Side-chain changes in a minibinder against an HPt domain-containing protein

The site on this HPt domain-containing protein from Alphaproteobacteria poses a mixed chemical problem. Its helices and loops present nonpolar side chains among charged and polar groups, so a binder must cover the former without stripping the latter of water and leaving them unpaired. The binder here has 64 residues and three helices. All structures and binding outcomes are predictions, with no affinity measurements behind them.

Target sequence: MSKKDVEIIHPTNTIKQYVNDPRALNPAAVAKAEAAMAKFTASIDLASEAEPALQDMQAAYQAMVAQPQDCADPAKRIYNLAHDLRGLGASFNYPLITRIGGSLCRFIDGLGQANETQLEIVRAHVDAIRAVMHNQMKGEGHAIGTQIAEGLETLVREER

Starting binder sequence: MSSFEKHIEALAKFFEEHLPLSPEEKKAVVLILIDKFFEAIPPGTEDYRELEKAAEKLRKKIFS

This is the structural model for those sequences.
């Protein structure tokens, strides 16, 4: 199987899969949008731009702590924020954020009440996301960040 | 509206607010973001299946 075959195997993937759509977008418009997005994302300091989202996650975590037996709403806020960060991680070269955000999404999805252990797992993920952003752990090869992500994933597996 | 659909639309709006994009280029941003999400999510997972559903809905909105 070649790299070309792997790309074809994802028929719901976007631009290449829609090139043959009779209503497909103008290729020049797609190329211009892609270039503009790439240039913009390269110019942006995601850690600084994500700070409001990190503060919102912390606030949502505190709301869960305040009413752990009825925390579906703040848990959903954390889910939505973590989900956004997964996409941003992919777009802004933060694969650790995508990985840790994914672990948090899997853990917190559908959570309506939380015991002390579950709250600590949520806090550990929020703290890890903040640490990756504040230390600007972009790209691959961050052994400490990888160890943190693996530990969080283990906590989620053992608790779920 | 699924979680992926909502979040891709929010990200598209973020780029739209910061870039001078034509109407067709705004639609292209949505398609590009879908691709970025697929790159970030492992195939064969439930998240991947949910993303497939969201991508189909978003494409229908774009080409409606």
């Amino acid at each position: 199987m070649s790299k070309k075959d792997v790309e074809i195997i994802h028929p719901t993937n976007t631009i290449k899969q829609y090139v043959n759509d009779p209503r497909a977008l103008n290729p020049a418009a797609v190329a211009k949008a892609e270039a503009a997005m790439a240039k913009f994302t390269a110019s942006i300091d995601l850690a600084s731009e994500a700070e409001p989202a990190l503060q919102d996650m912390q606030a949502a975590y505190q709301a869960m702590v305040a009413q752990p037996q009825d925390c579906a709403d703040p848990a959903k806020r954390i889910y939505n924020l973590a989900h956004d960060l997964r996409g941003l991680g992919a777009s802004f070269n933060y694969p650790l954020i995508t990985r840790i955000g994914g672990s948090l999404c899997r853990f917190i999805d559908g959570l309506g009440q939380a015991n002390e252990t579950q709250l600590e797992i949520v806090r550990a993920h929020v703290d890890a996301i903040r640490a990756v952003m504040h230390n600007q752990m972009k790209g691959e090869g961050h052994a400490i960040g990888t160890q943190i992500a693996e530990g969080l994933e283990t906590l989620v597996r053992e608790e779920r | 509206m699924s979680s992926f659909e909502k979040h891709i639309e929010a990200l598209a709006k973020f780029f739209e607010e910061h870039l001078p994009l034509s109407p067709e280029e705004k639609k292209a941003v949505v398609l590009i973001l879908i691709d970025k999400f697929f790159e970030a999510i492992p195939p064969g997972t439930e998240d991947y299946r949910e993303l497939e559903k969201a991508a189909e809905k978003l494409r229908k909105k774009i080409f409606s």

Each trial alters the best design so far and is compared with it. Residues belong to the binder unless marked as the target's.

In trial 1, Phe15Ile, Ile32Val and Asp35Ala together appear strongly unfavorable to predicted binding. Beforehand, Phe15 rests against target Met37, Phe40 and Thr41, Ile32 meets target Ala33, Glu34 and Met37, and Asp35 has no lasting partner. The variant cannot be placed reliably on the target. Shrinking both side chains around target Met37 may loosen a nonpolar cluster.

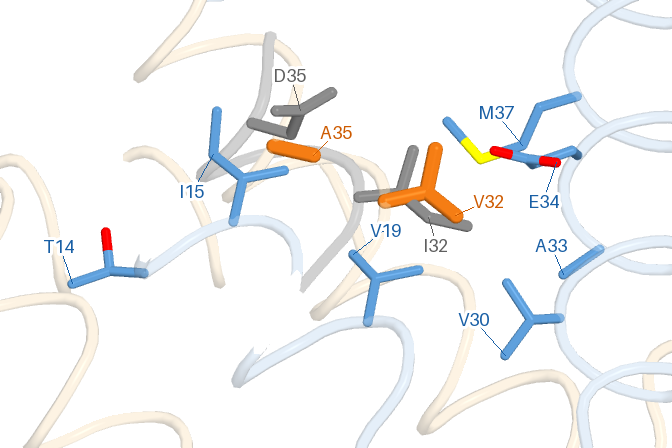
Ile32Val and Asp35Ala near target Ile15, Val30 and Met37, with old side chains gray, new ones orange and target residues blue. In every panel, a dashed line is a polar contact in that particular model; the text goes by what most predictions agree on, which may be fewer bonds.

Trial 2 evaluates Phe14Tyr, Phe15Ala and Leu31Tyr, which greatly hurt modelled binding. The tyrosines keep their predecessors' contacts with target Phe40 and Leu25, respectively. Ala15, however, only grazes target Met37, which also loses Leu19 and Ile32, while Glu24 parts from target Leu25. The space vacated by the Phe15 ring is a likely cause.

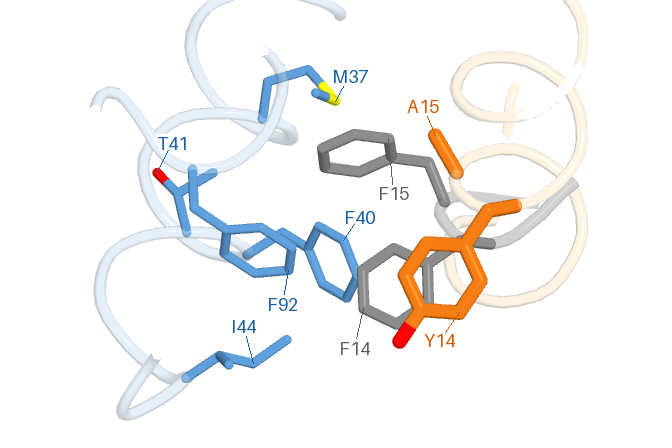
Phe14Tyr and Phe15Ala beside target Met37, Phe40 and Thr41.

In trial 3, Met1Ser, His7Ser and Asp35Ser push predicted binding upward. His7 lies against target Asn80, His83 and Asp84 and hydrogen-bonds to the backbone of that asparagine, whereas the smaller Ser7 hydrogen-bonds to target His83. Positions 1 and 35 make no steady contact before or after. The new bond or the removal of a negative charge may help, and all three changes are carried forward.

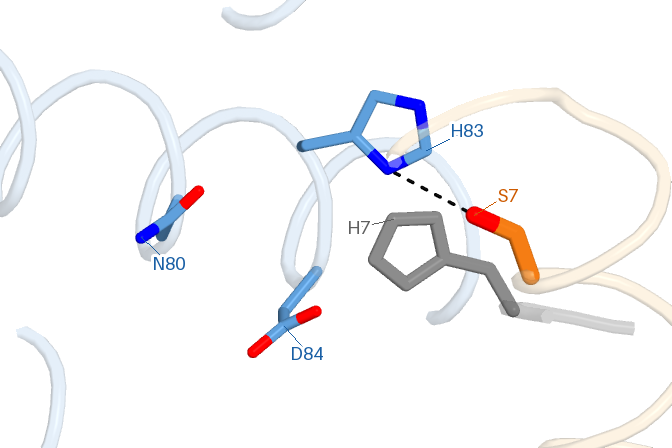
His7Ser beside target Asn80, His83 and Asp84.

In trial 4, Leu19Ala, Leu33Glu and Phe38Tyr seem inconsequential for computed binding. Ala19 gives up most of the leucine's contact with target Ala36, Met37 and Phe40. Glu33 stays against target Met37 and adds a hydrogen bond to target Ser91, while Tyr38 newly reaches target Tyr18. Gains may offset losses, and the changes are not kept.

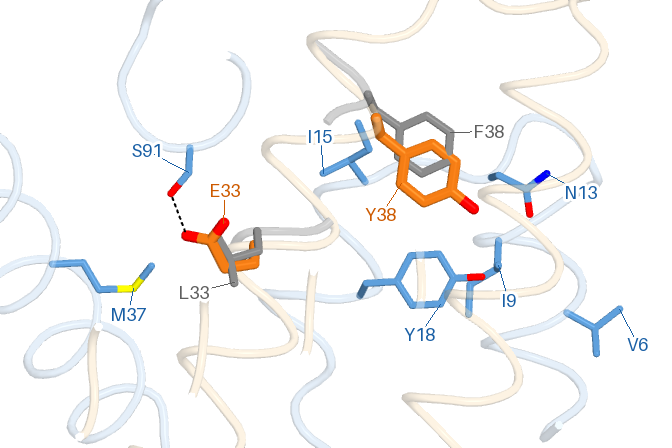
Leu33Glu and Phe38Tyr with target Tyr18, Met37 and Ser91.

Trial 5 tests Glu24Arg and Lys36Phe, which sharply weaken predicted binding. Glu24 fits against target Leu25, Asn26 and Ala29 and hydrogen-bonds to the asparagine's backbone, but Arg24 only brushes this region. Arginine cannot replace a carboxylate as a hydrogen-bond acceptor, which may outweigh the wider contact of Phe36 with target Pro11, Ala90 and Ser91.

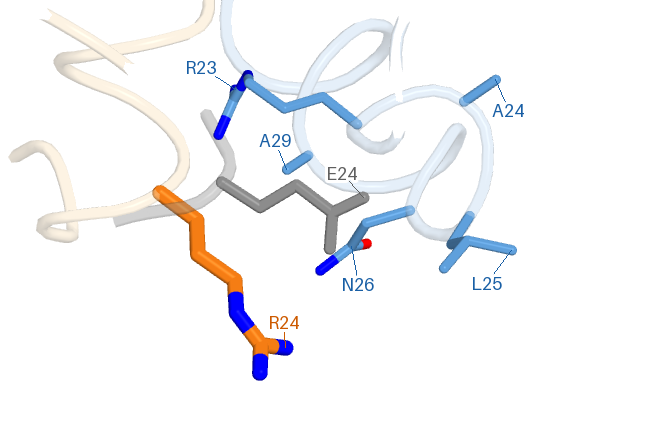
Glu24Arg beside target Leu25, Asn26 and Ala29.

In trial 6, Ser2Ala and Ser35Val raise modelled binding. Ser2 scarcely reaches the target, whereas Ala2 lies against target His83. Val35 meets target Ile15 where serine had no regular partner, and Phe38 now contacts target Thr14. A branched nonpolar side chain plausibly suits the isoleucine, although its effect is not isolated. Both changes are kept.

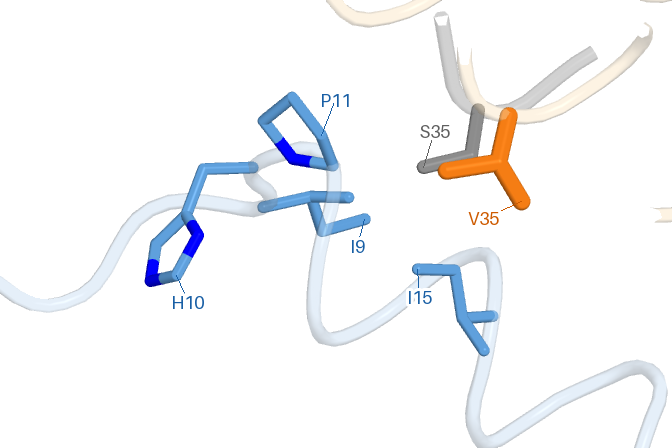
Ser35Val near target Ile9, Pro11 and Ile15.

In trial 7, Phe14Ser, Leu33Gly and Lys36Arg, placed in the best design so far, appear favorable to predicted binding. The first two give up contact with target Phe40 and Met37, respectively. Where Lys36 only skims target Ala90 and Ser91, Arg36 hydrogen-bonds to the backbone of both and lies against target Asn93. Nearby packing rearranges, with target His83 and Gly87 losing contacts as Leu11, Phe15 and Phe37 reach target Ala90, Ser91 and Thr98, respectively. Arginine's ability to bridge backbone carbonyls may more than repay the losses. All three changes are carried forward.

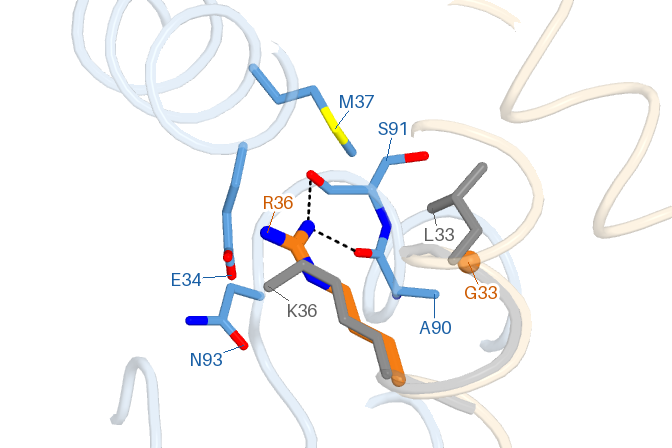
Lys36Arg and Leu33Gly with target Met37, Ala90, Ser91 and Asn93.

Trial 8 examines His18Asn, Asp47Pro and Glu52Lys, which severely impair computed binding. His18 originally touches target Phe40, Asp47 forms a salt bridge with target Arg106, and Glu52 has no steady partner. No dependable bound arrangement emerges for the variant. Proline cannot supply the salt bridge and may also disturb the third helix.

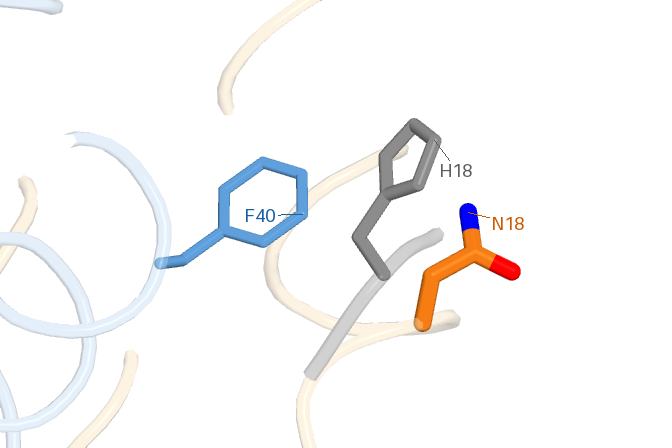
His18Asn beside target Phe40, with the variant laid onto the earlier design's pose.

In trial 9, Glu24Thr, Ala28Trp and Ala40Asn drive predicted binding far down. Ala28 sits against target Val30 and Ala40 against target Pro95 and Thr98, where larger groups may not fit. Threonine may also be too short for the bond that Glu24 makes to the target Asn26 backbone. The variant's placement is too uncertain to distinguish these explanations.

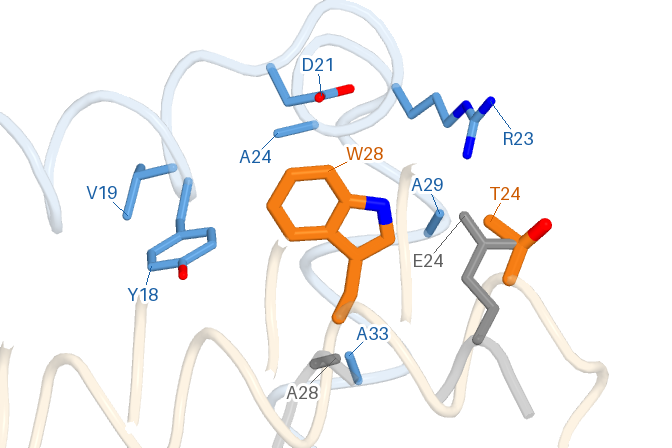
Ala28Trp and Glu24Thr near target Tyr18, Arg23, Ala29 and Ala33.

In trial 10, Phe15Val, Phe38Trp and Glu56Asn seem highly unfavorable to modelled binding. Before the changes, Phe15 spans target Met37, Phe40, Thr41 and Ser91, Phe38 meets target Thr14, and Glu56 grazes target Tyr18. The new contacts cannot be assigned with confidence, but valine is probably too small to fill the place of the Phe15 ring.

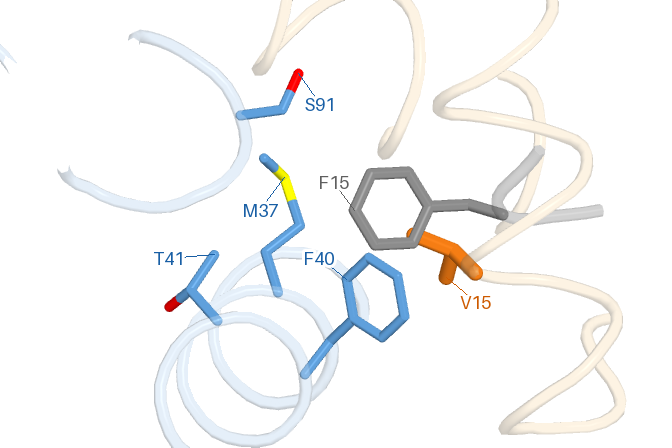
Phe15Val among target Met37, Phe40, Thr41 and Ser91.

Trial 11 evaluates Leu11Phe, Phe15His and Phe37Ser, which greatly reduce predicted binding. Leu11 normally covers target Ala90 and Ser91, next to Phe15, and Phe37 covers target Arg86, Ala90 and Thr98. The variant finds no convincing position. Added bulk at 11 and polar groups at 15 and 37 could each disrupt this largely nonpolar face.

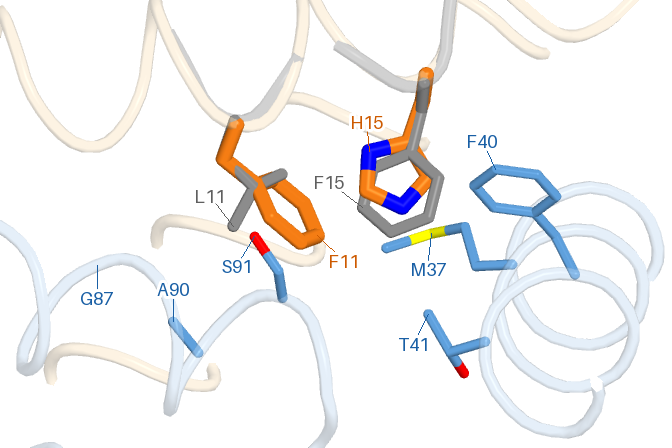
Phe15His and Leu11Phe near target Met37, Phe40, Ala90 and Ser91, with the variant overlaid on the earlier design's pose.

In trial 12, Ser3Gly, His18Lys and Arg59Lys leave computed binding about level. Position 3 remains marginal, and Lys18 preserves contact with target Phe40, presumably through its hydrocarbon stem. Lys59 stays on target Tyr18 but loses both the salt bridge to target Asp21 and the close approach to positively charged target Arg23, effects that may cancel. The changes are not kept.

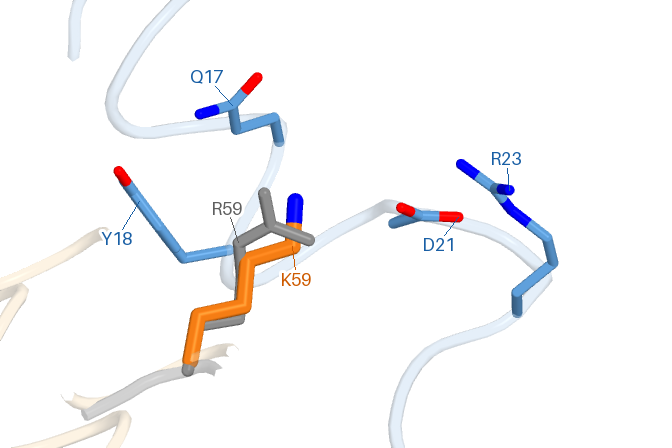
Arg59Lys beside target Tyr18, Asp21 and Arg23.

In trial 13, Leu19Ile, Ala28Gln and Tyr48Gln appear very unfavorable to predicted binding. Leu19 lies across target Ala36, Met37 and Phe40, while Tyr48 hardly reaches the target. The variant has no trustworthy bound structure. Glutamine, like tryptophan earlier, may be too large for the place of Ala28 against target Val30, though neither is tested alone.

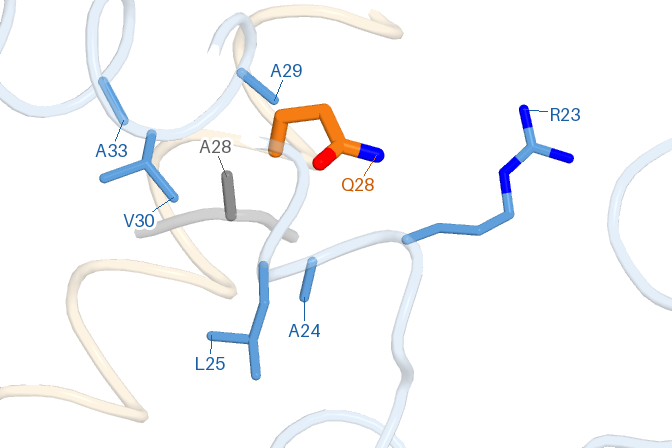
Ala28Gln near target Leu25, Ala29, Val30 and Ala33.

Trial 14 tests Val29Met, Val35Met and Asp47Tyr, which badly hurt modelled binding. The methionines retain target Met37 and Ile15 as respective partners. Tyr47 exchanges the salt bridge with target Arg106 for contact with target Asn80, His83 and Asp84, hydrogen-bonding to the last. The binder shifts, and Leu11 leaves target Ala90 and Ser91 for target Phe40. The new contacts apparently fail to compensate for the old arrangement.

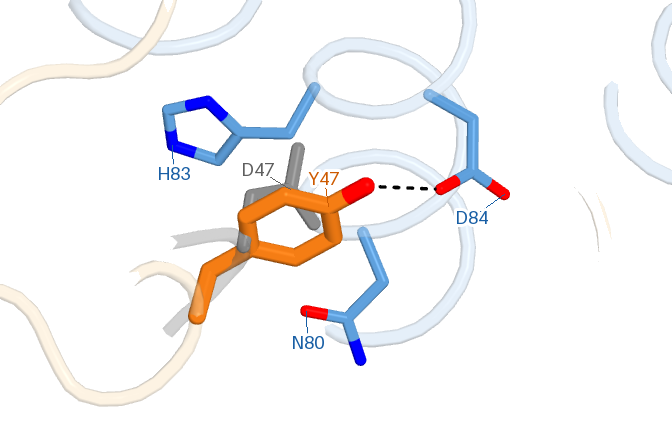
Asp47Tyr beside target Asn80, His83 and Asp84, with the old binder laid onto the new pose.

In trial 15, Leu11Tyr and Glu24Trp push predicted binding steeply downward. How the variant would sit is unresolved. Tyrosine, like phenylalanine before it, may crowd target Ala90 and Ser91 where leucine fits, and tryptophan lacks the carboxylate suited to the target Asn26 backbone.

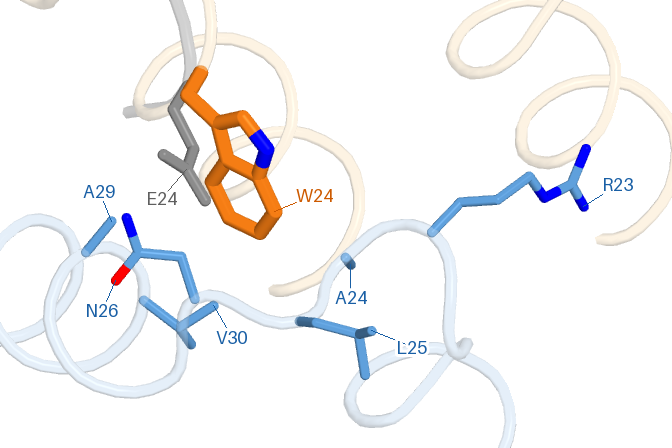
Glu24Trp near target Leu25, Asn26 and Ala29.

In trial 16, Arg36Asn, Asp47Glu and Glu52His seem strongly detrimental to computed binding. No reliable complex results. Asparagine is probably too short to reproduce the arginine's bonds to the backbone of target Ala90 and Ser91. Glu47 keeps the charge that pairs with target Arg106, but its extra length could also matter.

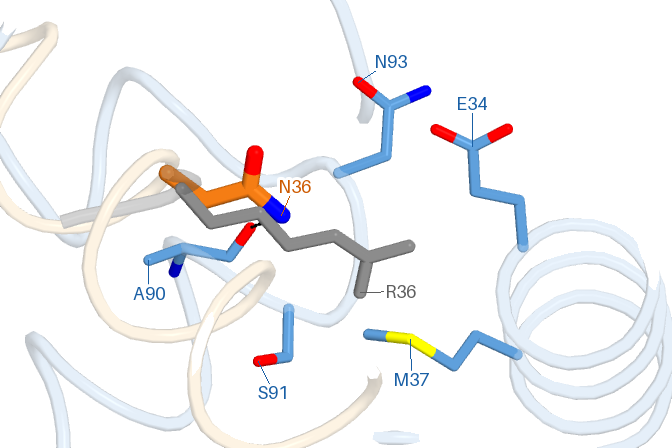
Arg36Asn with target Ala90, Ser91 and Asn93.

Trial 17 examines Val29Met, Arg36Asn and Pro42Arg, which greatly lower predicted binding. Beforehand, Val29 touches target Met37, and Pro42 lies at the fringe of target Arg99, Arg106 and Glu153. The variant's position is again uncertain. Loss of the Arg36 hydrogen bonds is a suspect shared with the previous trial, and Arg42 may add repulsion from the target's arginines.

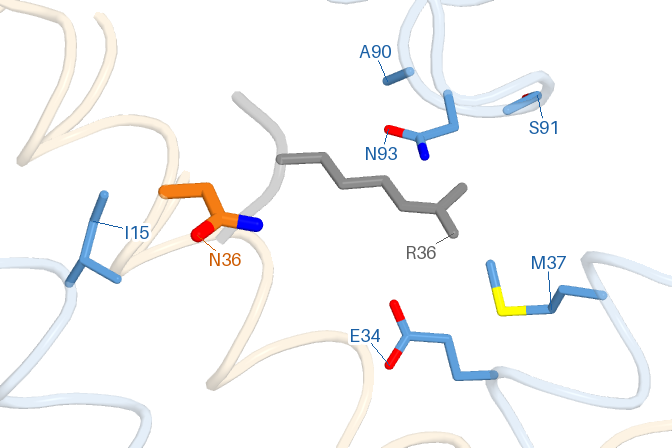
Arg36Asn near target Ala90, Ser91 and Asn93, with the variant superimposed on the earlier design's pose.

The best design overall comes from trial 7 and differs from the start by Met1Ser, Ser2Ala, His7Ser, Phe14Ser, Leu33Gly, Asp35Val and Lys36Arg. It is predicted to bind far better than the start, with a confidently modelled interface.

Final binder sequence: SASFEKSIEALAKSFEEHLPLSPEEKKAVVLIGIVRFFEAIPPGTEDYRELEKAAEKLRKKIFS

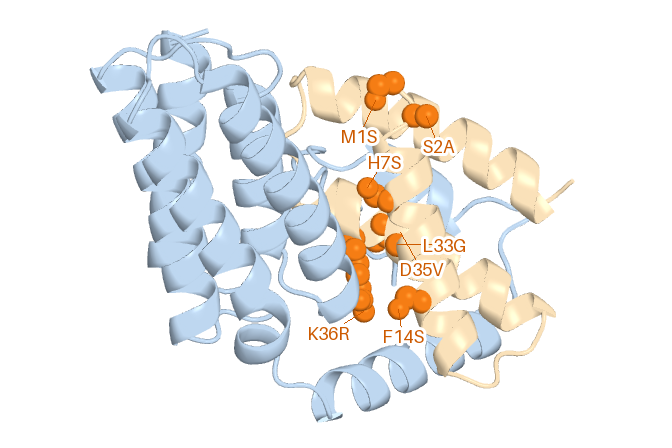
The final complex, with the target pale blue, the binder pale orange and side chains that differ from the start as orange spheres.

The predictions favor a nonpolar center in which Phe15, Leu19, Val29 and Ile32 surround target Met37. Around it they favor leucine at 11 and phenylalanine at 37 over target Ala90, small side chains at 28 and 40, and valine at 35 against target Ile15. The preferred polar anchors are Glu24 at the target Asn26 backbone, Arg36 at the backbone of target Ala90 and Ser91, and Asp47 opposite target Arg106. Positions 14 and 33 can be small, and 18 and 59 tolerate lysine.

The predictions disfavor smaller or polar replacements for Phe15, aromatic rings at 11, bulk at 28, a short side chain at 36, and replacement of Glu24 or Asp47. Because every trial combines changes, each of these preferences is an inference from grouped outcomes and modelled contacts.